Fitting a minibinder to a BLUF domain

How do you grip a surface that is greasy in the middle and charged around the edges? That is the problem posed by this site on a BLUF domain-containing protein from Algimonas arctica. Strands and helices bring nonpolar side chains together with histidines, arginines and acids, so a binder has to cover the oily parts without stranding polar groups away from water. The structures and outcomes here are all computed, and none is measured in an experiment.

Target sequence: MQYIYSSICTDKMTGDKGVLISIKSVEICERLGLTGRVFSNRTHTFAITEGPEMLVQHYYNAVKADPLVETMVLHGQRTIAAREFDDYSVWLDINHPFDPHPQVHPMTAGSLARAMPDVPSVRLRVMVDAFFDAGRLVAQARR

Starting binder: RLLRKLILLAISFLSKLYDALEKLPDDDGPAFIAAYEKEFKKFEKEVKEVVEEEEEEEEEEEQ

Structure prediction before any mutation:
């Protein structure tokens, strides 16, 4: 099973809290055998989570219940024959440096290529590109 | 307030795009790109409309 969803955090979210939550999320997903990616832009978060249906649903509900998550929207879910990602990692576009973590990365030039499979499905590529393009349009519309 | 409206539009756009792609054959890359372009243009229009409405409200409040 693969879930694709977006989230908006509350005003209480900080860059430091975001990194700590991301590290905990990686630890939980590794323990549950879940794979996927989380991408943030300056405004919201886009996530892909893969694994056994009940575990993916359990994890999704736990994220939705986090007090720092204000809004969460499930875009869709797919039954998949094989994982599209080998591991679970988080890619953050935030305004400050943070300590390296093997699975929590800053978004830099070339990060998207490193975060994606060598040959991603067109669906996956289009949805991730749409997330970043939408974030850029929102940022530009704010002047 | 404006930022929140724009973020919600972006999230709605992602949902509409996902739904559009689900209706297409998985191997049809050009159709996926065309669906993206169509939905993104709609999203751009919605963003412009919300920004213009907010600017009009600000001008009215100043008067």
């Amino acid at each position: 099973m693969q879930y694709i969803y977006s989230s908006i955090c509350t005003d209480k979210m900080t860059g430091d809290k975001g990194v700590l939550i991301s590290i905990k999320s990686v630890e939980i997903c590794e323990r549950l055998g879940l794979t996927g990616r989380v991408f943030s832009n300056r405004t919201h978060t886009f996530a892909i989570t893969e694994g056994p249906e009940m575990l993916v649903q359990h994890y999704y509900n736990a994220v939705k219940a986090d007090p720092l998550v204000e809004t969460m929207v499930l875009h869709g879910q797919r039954t998949i024959a094989a994982r599209e990602f080998d591991d679970y990692s988080v890619w953050l576009d935030i305004n400050h440096p943070f300590d390296p973590h093997p699975q929590v990365h800053p978004m830099t030039a070339g990060s998207l290529a490193r975060a994606m499979p060598d040959v991603p499905s067109v669906r996956l590529r289009v949805m991730v590109d749409a997330f970043f393009d939408a974030g850029r349009l929102v940022a530009q519309a704010r002047r | 307030r404006l930022l929140r409206k724009l973020i919600l539009l972006a999230i709605s756009f992602l949902s509409k795009l996902y739904d559009a792609l689900e209706k297409l054959p998985d191997d049809d890359g050009p159709a996926f790109i065309a669906a993206y372009e169509k939905e993104f243009k709609k999203f751009e229009k919605e963003v412009k409309e919300v920004v213009e409405e907010e600017e009009e409200e600000e001008e009215e409040e100043e008067q």

The binder has 63 residues. Its first helix lies across the target's strands and helices, and a loop leads into a second helix that meets the target's helical side. Each round mutates the best design so far and is compared with it. Mutations are always in the binder, and target residues are marked as such.

Q: What do L17K and E22Y in the first helix do alongside G29I in the second?

A: Predicted affinity falls sharply. Leu17 rests on the target's Met127, whereas lysine finds no lasting partner. Tyr22 trades salt bridges to the target's Arg78 and Arg123 for strand packing and a hydrogen bond to its Gln2, and Ile29 reaches the target's Val122. The gains apparently cannot cover the losses, which include Phe13's packing.

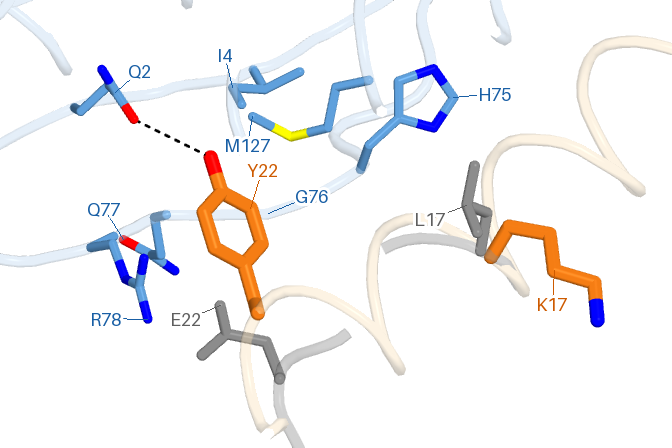
E22Y and L17K near the target's Gln2, Arg78 and Met127, with old side chains gray, new ones orange and target residues blue. Throughout, dashed lines are the polar contacts of just the one model drawn; the text follows the consensus of the predictions, so the two can differ.

Q: How does the starting design take L3F, F13K and F32L?

A: Again there is a steep fall in predicted affinity. Phe3 adds contacts with the target's Thr43 and Val138, and Leu32, in the second helix, keeps the old partners. Lys13 is the likeliest culprit: it gives up the first helix's hold on the target's Ala130 and Ala134, whose methyl groups offer nothing to a charge.

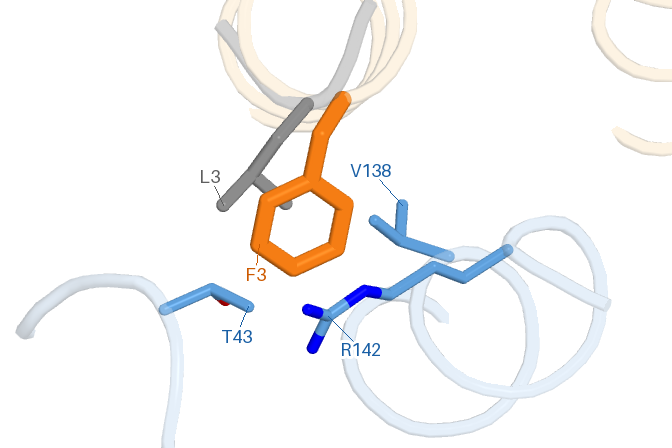
L3F beside the target's Thr43, Val138 and Arg142.

Q: What about L14Y, Y18E, F32A and F40K together?

A: Predicted affinity hardly moves, and the starting design stays. Tyr14, midway along the first helix, adds a hydrogen bond to the target's His44, and Lys40, in the second, pairs with the target's Asp133. Meanwhile Glu18 and Ala32 cover less than the rings they replace, and Glu22 loses its salt bridges. Gains and losses may be cancelling.

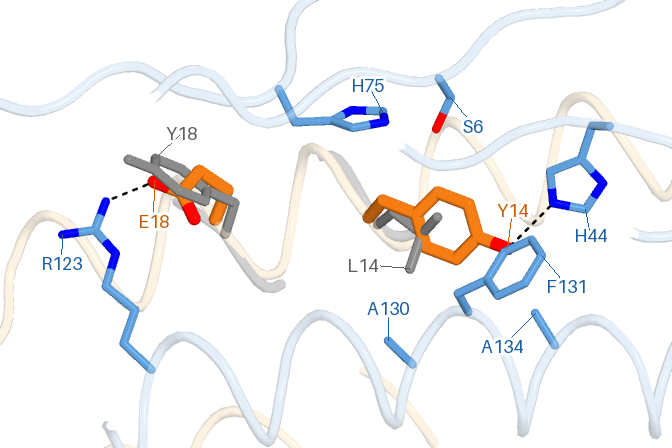
L14Y and Y18E with the target's His44, His75, Arg123 and Phe131.

Q: And Y18E and F32L with I11L?

A: This leaves predicted affinity about level. Leu11 keeps isoleucine's contacts and adds the target's His75, while Leu32 still meets the target's Val122 and Arg123. Glu18 lets go of the target's Ile4 and Arg78 but bridges to its Arg123 as Glu22's bridges disappear, which may be an even exchange.

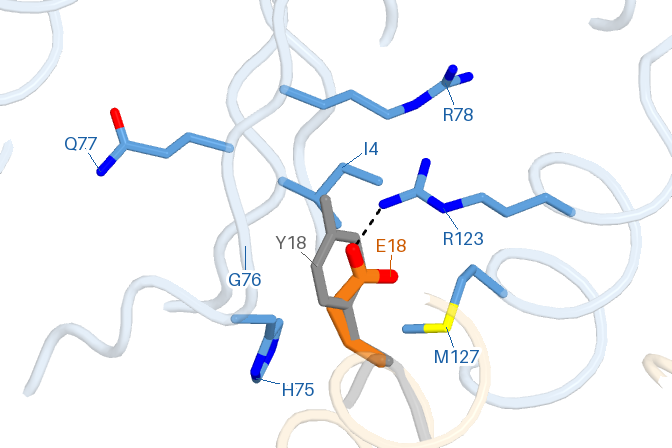
Y18E among the target's Ile4, His75, Arg78 and Arg123.

Q: What follows from F13K, the loop mutation D26V, and F40N?

A: Predicted affinity drops a long way. Lys13 only grazes the target's two alanines, Val26 cannot keep aspartate's salt bridges to the target's Arg78 and Arg123, and Asn40 leaves the target's Leu137. All three shed contacts, so the blame is hard to divide, though Lys13 has now featured in two large falls.

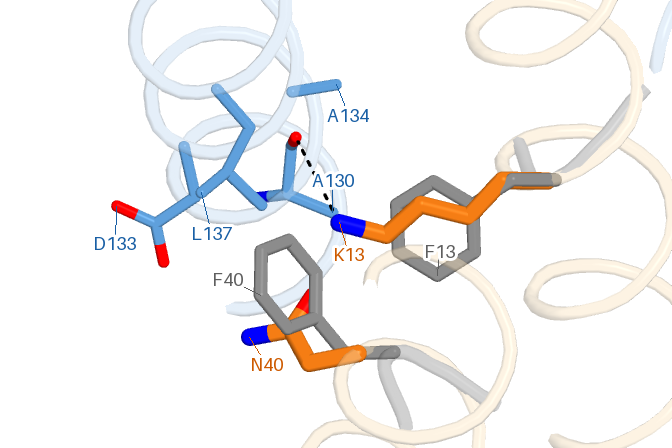
F40N and F13K facing the target's Ala130, Asp133, Ala134 and Leu137.

Q: Where do R4H, Y18T, F40I and V47K lead?

A: They lower predicted affinity. His4, near the binder's N-terminus, loses arginine's salt bridge to the target's Glu70. Thr18 keeps only the target's His75 from tyrosine's broad footprint, and Ile40 keeps the target's Leu137 but not its Asp133. Lys47 gains a hydrogen bond to the backbone of that same leucine, seemingly too little compensation.

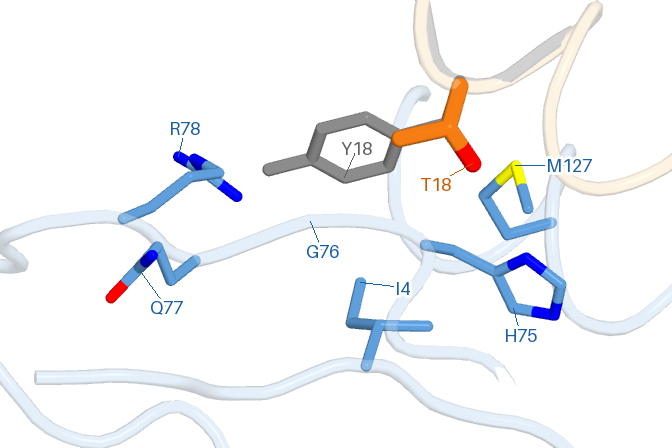
Y18T beside the target's Ile4, His75, Arg78 and Met127.

Q: What happens with L14W, L21K and F43L?

A: A large fall in predicted affinity results. Trp14 keeps leucine's partners and hydrogen-bonds to the backbone of the target's Met127, and Leu43 retains its contacts in the second helix. Lys21, late in the first helix, leaves the target's Val126 and Met127 for its Arg123 and Leu124. Lost nonpolar cover could be responsible, as could crowding by tryptophan, since Ser15 and Glu22 also lose polar contacts.

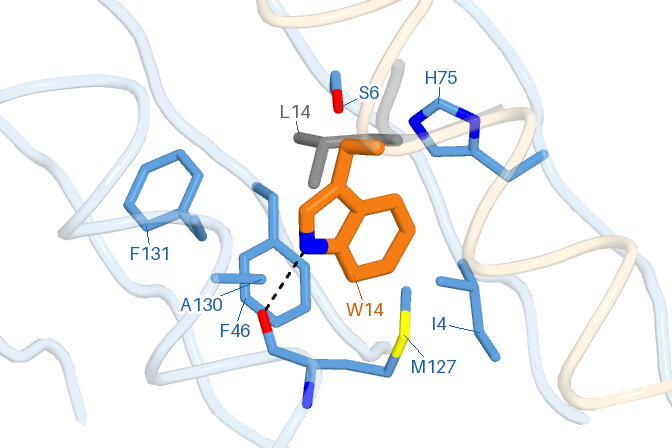
L14W among the target's Phe46, His75, Met127 and Phe131.

Q: How does L14Y fare with two other first-helix mutations, I7V and E22Q?

A: Predicted affinity rises, and this becomes the best design so far. Tyr14 packs against the target's Phe46, His75 and Phe131 and hydrogen-bonds to its His44, a natural fit for a ring with a polar tip. Val7 keeps isoleucine's partners, and Gln22 gives up its salt bridges. Tyrosine is an appealing explanation, but it is not isolated here, and its earlier combination brought no gain.

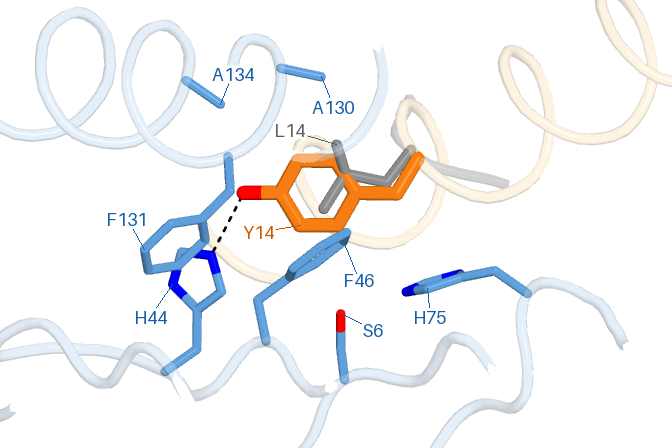
L14Y with the target's His44, Phe46, His75 and Phe131.

Q: With those three carried forward, what do Y18E, F32L, I33L and E44K do?

A: Predicted affinity is essentially unchanged, so they are not kept. Glu18 loses the target's Ile4. In the second helix, Leu33 picks up the target's Val122, while Leu32 and Lys44 keep the old contacts. Lys44 still touches the target's Leu137 despite the reversed charge, suggesting that the side chain's carbon stem makes this contact.

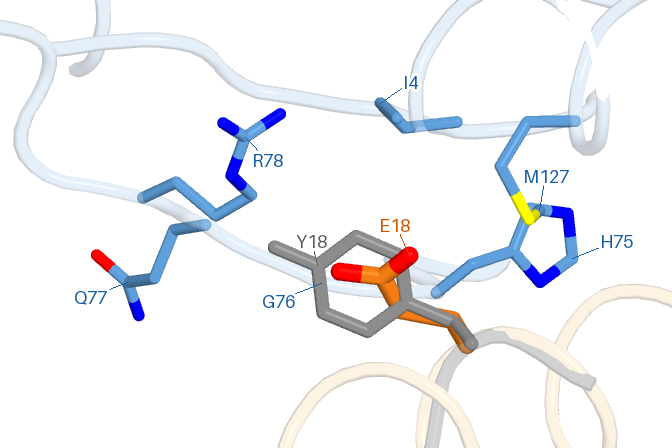
Y18E near the target's Ile4, His75, Gly76 and Met127.

Q: What comes of R1N, Y18F, F40Y and E58K?

A: Up goes predicted affinity, and all four join the best design so far. Phe18, lacking the hydroxyl, keeps tyrosine's partners and adds the target's Gln77 and Arg78, perhaps by lying more closely along the strand. Tyr40 stays on the target's Asp133 but leaves its Leu137. Positions 1 and 58 have no stable target contact before or after, making Phe18 a plausible but unproven source of the gain.

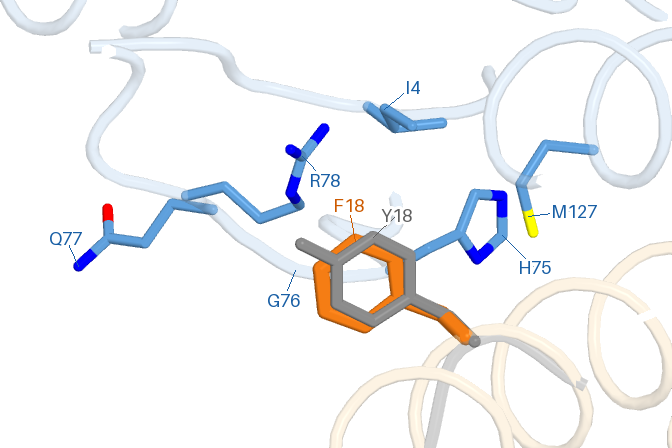
Y18F along the target's His75, Gly76, Gln77 and Arg78.

Q: What is the effect of L3A, R4L and Q22F on this design?

A: Predicted affinity falls. Ala3 no longer reaches the target's Thr43, and Leu4 cannot form a salt bridge with the target's Glu70, the second fall to accompany loss of that pair. Phe22 packs more widely than glutamine, but it may compete with Phe18, which loses the target's Gly76 and Gln77.

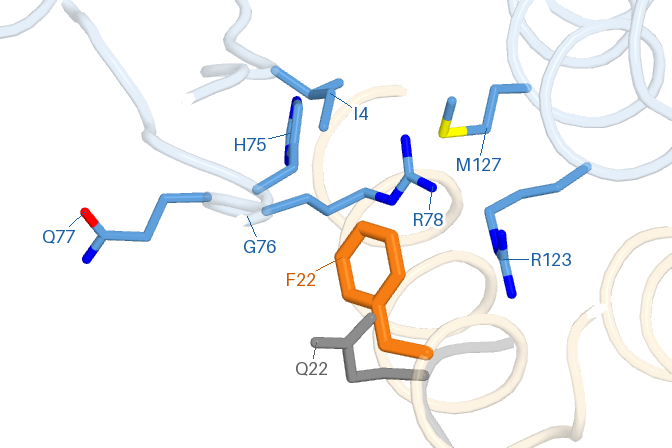
Q22F beside the target's Gly76, Arg78, Arg123 and Met127.

Q: How about F18I, D26E and E55L?

A: No real change in predicted affinity emerges, and the best design so far stands. Ile18 leaves the target's Gly76 through Arg78 but reaches its Phe46. The longer Glu26 bridges to both the target's Arg78 and Arg123, where aspartate now reaches only the latter, and position 55 stays off the interface. A ring at 18 appears dispensable in this setting.

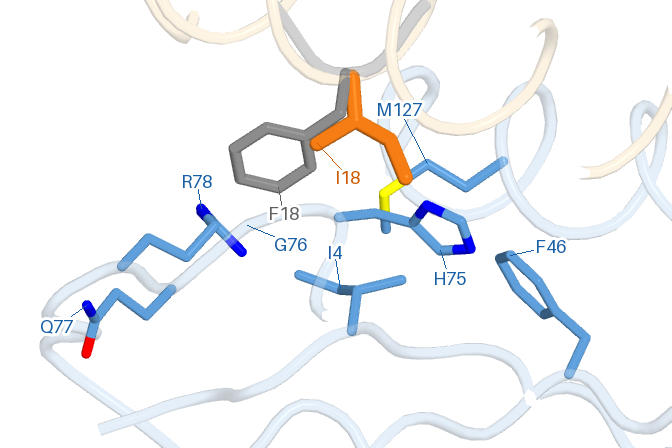
F18I among the target's Ile4, Phe46, His75 and Met127.

Q: What do Y40T, V51M and E55Y, all in the second helix, bring?

A: They bring a fall in predicted affinity. Thr40 loses tyrosine's contact with the target's Asp133, and Glu44 slips off the target's Leu137. Met51 packs more firmly on the target's Ala141, while Tyr55 finds no partner. Threonine is short and a poor helix former, and either trait could contribute.

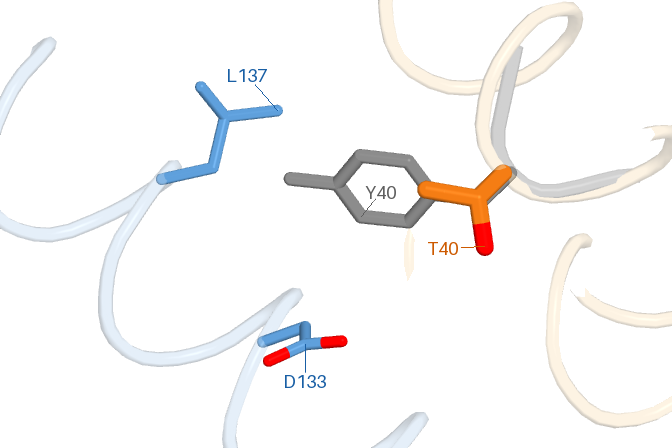
Y40T opposite the target's Asp133 and Leu137.

Q: What if the mutations are all nonpolar swaps: V7L, I33V and F43I?

A: Predicted affinity falls steeply. Leu7 touches the same target residues as valine, and position 33 remains marginal. Ile43 keeps the target's Leu137 but loses its Ala134, while Leu17 and Leu21 both come off the target's Met127. The helices may have shifted, but the contacts do not fully explain so large a drop.

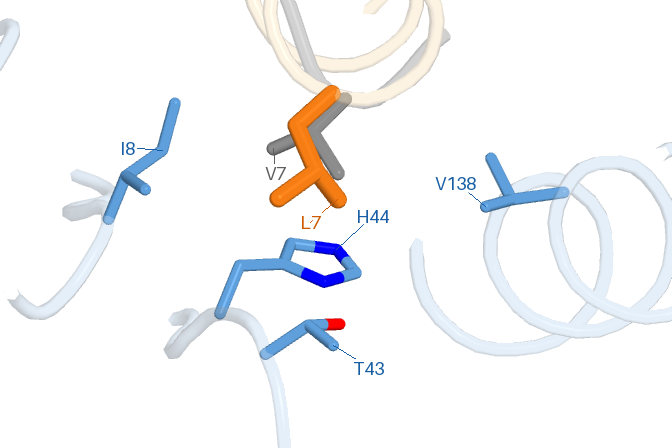
V7L against the target's Ile8, Thr43 and His44.

Q: How do A10G, Y14T, Y40Q and V51T play out?

A: The loss in predicted affinity is large. Thr14 retains only the target's Phe46 and His75, giving up the hydrogen bond and much of the packing, which probably leaves a hollow. Gly10 may also loosen the first helix. Gln40 gains a hydrogen bond to the target's Asp133, and position 51 stays peripheral.

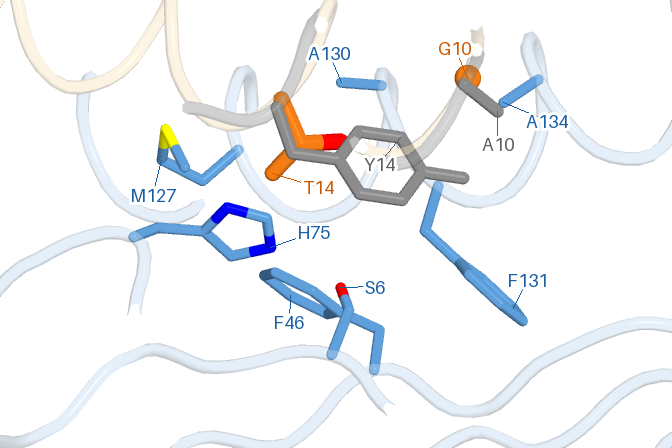
Y14T and A10G near the target's Phe46, His75, Phe131 and Ala134.

Q: What about A10E, L21R, Q22E and E55D?

A: Predicted affinity plunges. Arg21 leaves the target's Val126 and Met127, as lysine did, and sits against its like-charged Arg123, which loses its bridge to the binder's Asp26. Glu10 makes more contacts than alanine, but places a charge beside the target's Ala134 and Val138, where shedding water is probably costly. Positions 22 and 55 contribute little contact either way.

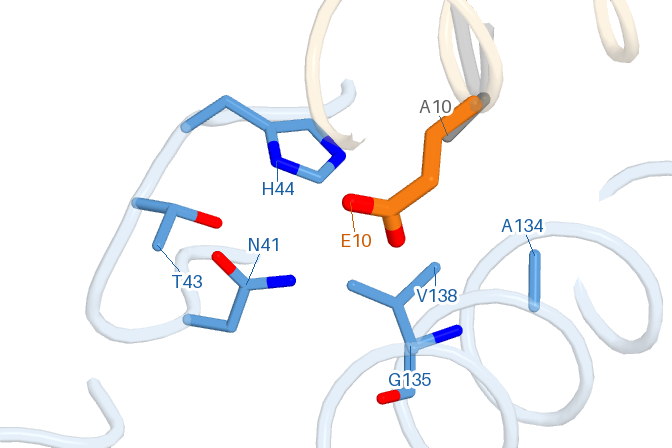
A10E near the target's His44, Ala134, Gly135 and Val138.

Q: What is the result of Y14M, F18E, Y36N and Y40K?

A: Predicted affinity goes down. Met14 keeps much of the nonpolar packing but cannot reproduce the hydrogen bond to the target's His44. Glu18 holds only the target's His75 and Met127. Asn36, in the second helix, loses the target's Ala130 and the hydrogen bond to its Asp133. Lys40 pairs with that aspartate, apparently without offsetting the missing rings.

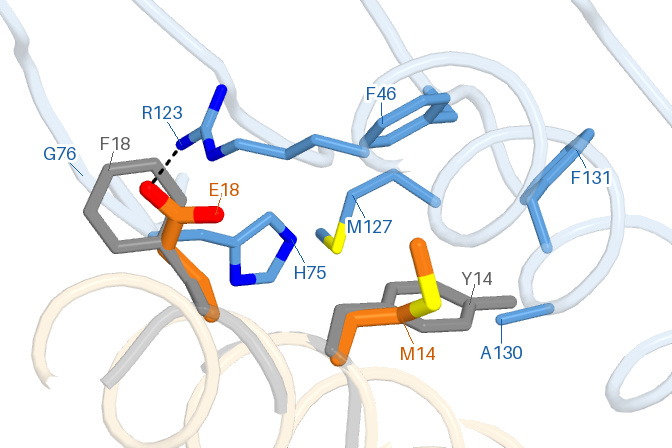
Y14M and F18E with the target's Phe46, His75, Met127 and Phe131.

The overall best is the design from round 10, carrying R1N, I7V, L14Y, Y18F, E22Q, F40Y and E58K. Its predicted affinity is far above that of the start, and its interface is modelled with confidence.

Final binder: NLLRKLVLLAISFYSKLFDALQKLPDDDGPAFIAAYEKEYKKFEKEVKEVVEEEEEEKEEEEQ

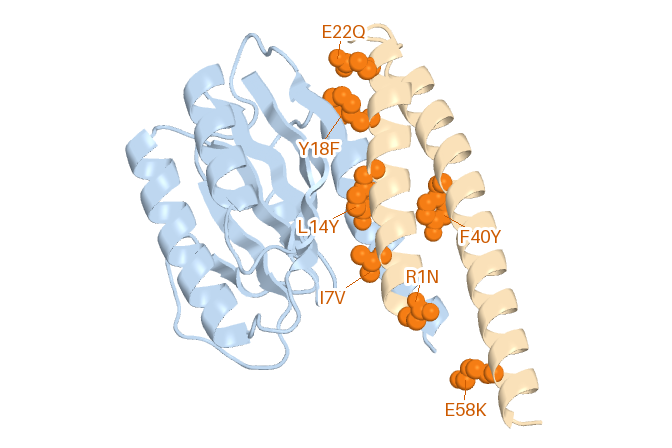
The final complex, with the target pale blue, the binder pale orange and side chains that differ from the start as orange spheres.

So what does this target want? Mutations always came in groups, so each preference is an inference. The predictions favor a largely nonpolar first-helix face centered on Tyr14, its ring by the target's Phe46 and Phe131 and its hydroxyl able to reach the target's His44. Around it they favor Val7, a branched nonpolar residue at 11, Phe13 over the target's alanines, and Leu17 and Leu21 on the target's Val126 and Met127. Position 18 does best with phenylalanine, though isoleucine and sometimes glutamate are tolerated.

At the edges, the predictions favor Arg4 opposite the target's Glu70 and an acid at 26 opposite its Arg123, while salt bridges from position 22 seem optional. In the second helix they favor Tyr36 and Tyr40 by the target's Asp133, Phe43 over its Ala134 and Leu137, and phenylalanine or leucine at 32. They disfavor positive charges at 13, 17 and 21, glycine or glutamate at 10, threonine at 14 or 40, and smaller replacements for Phe43.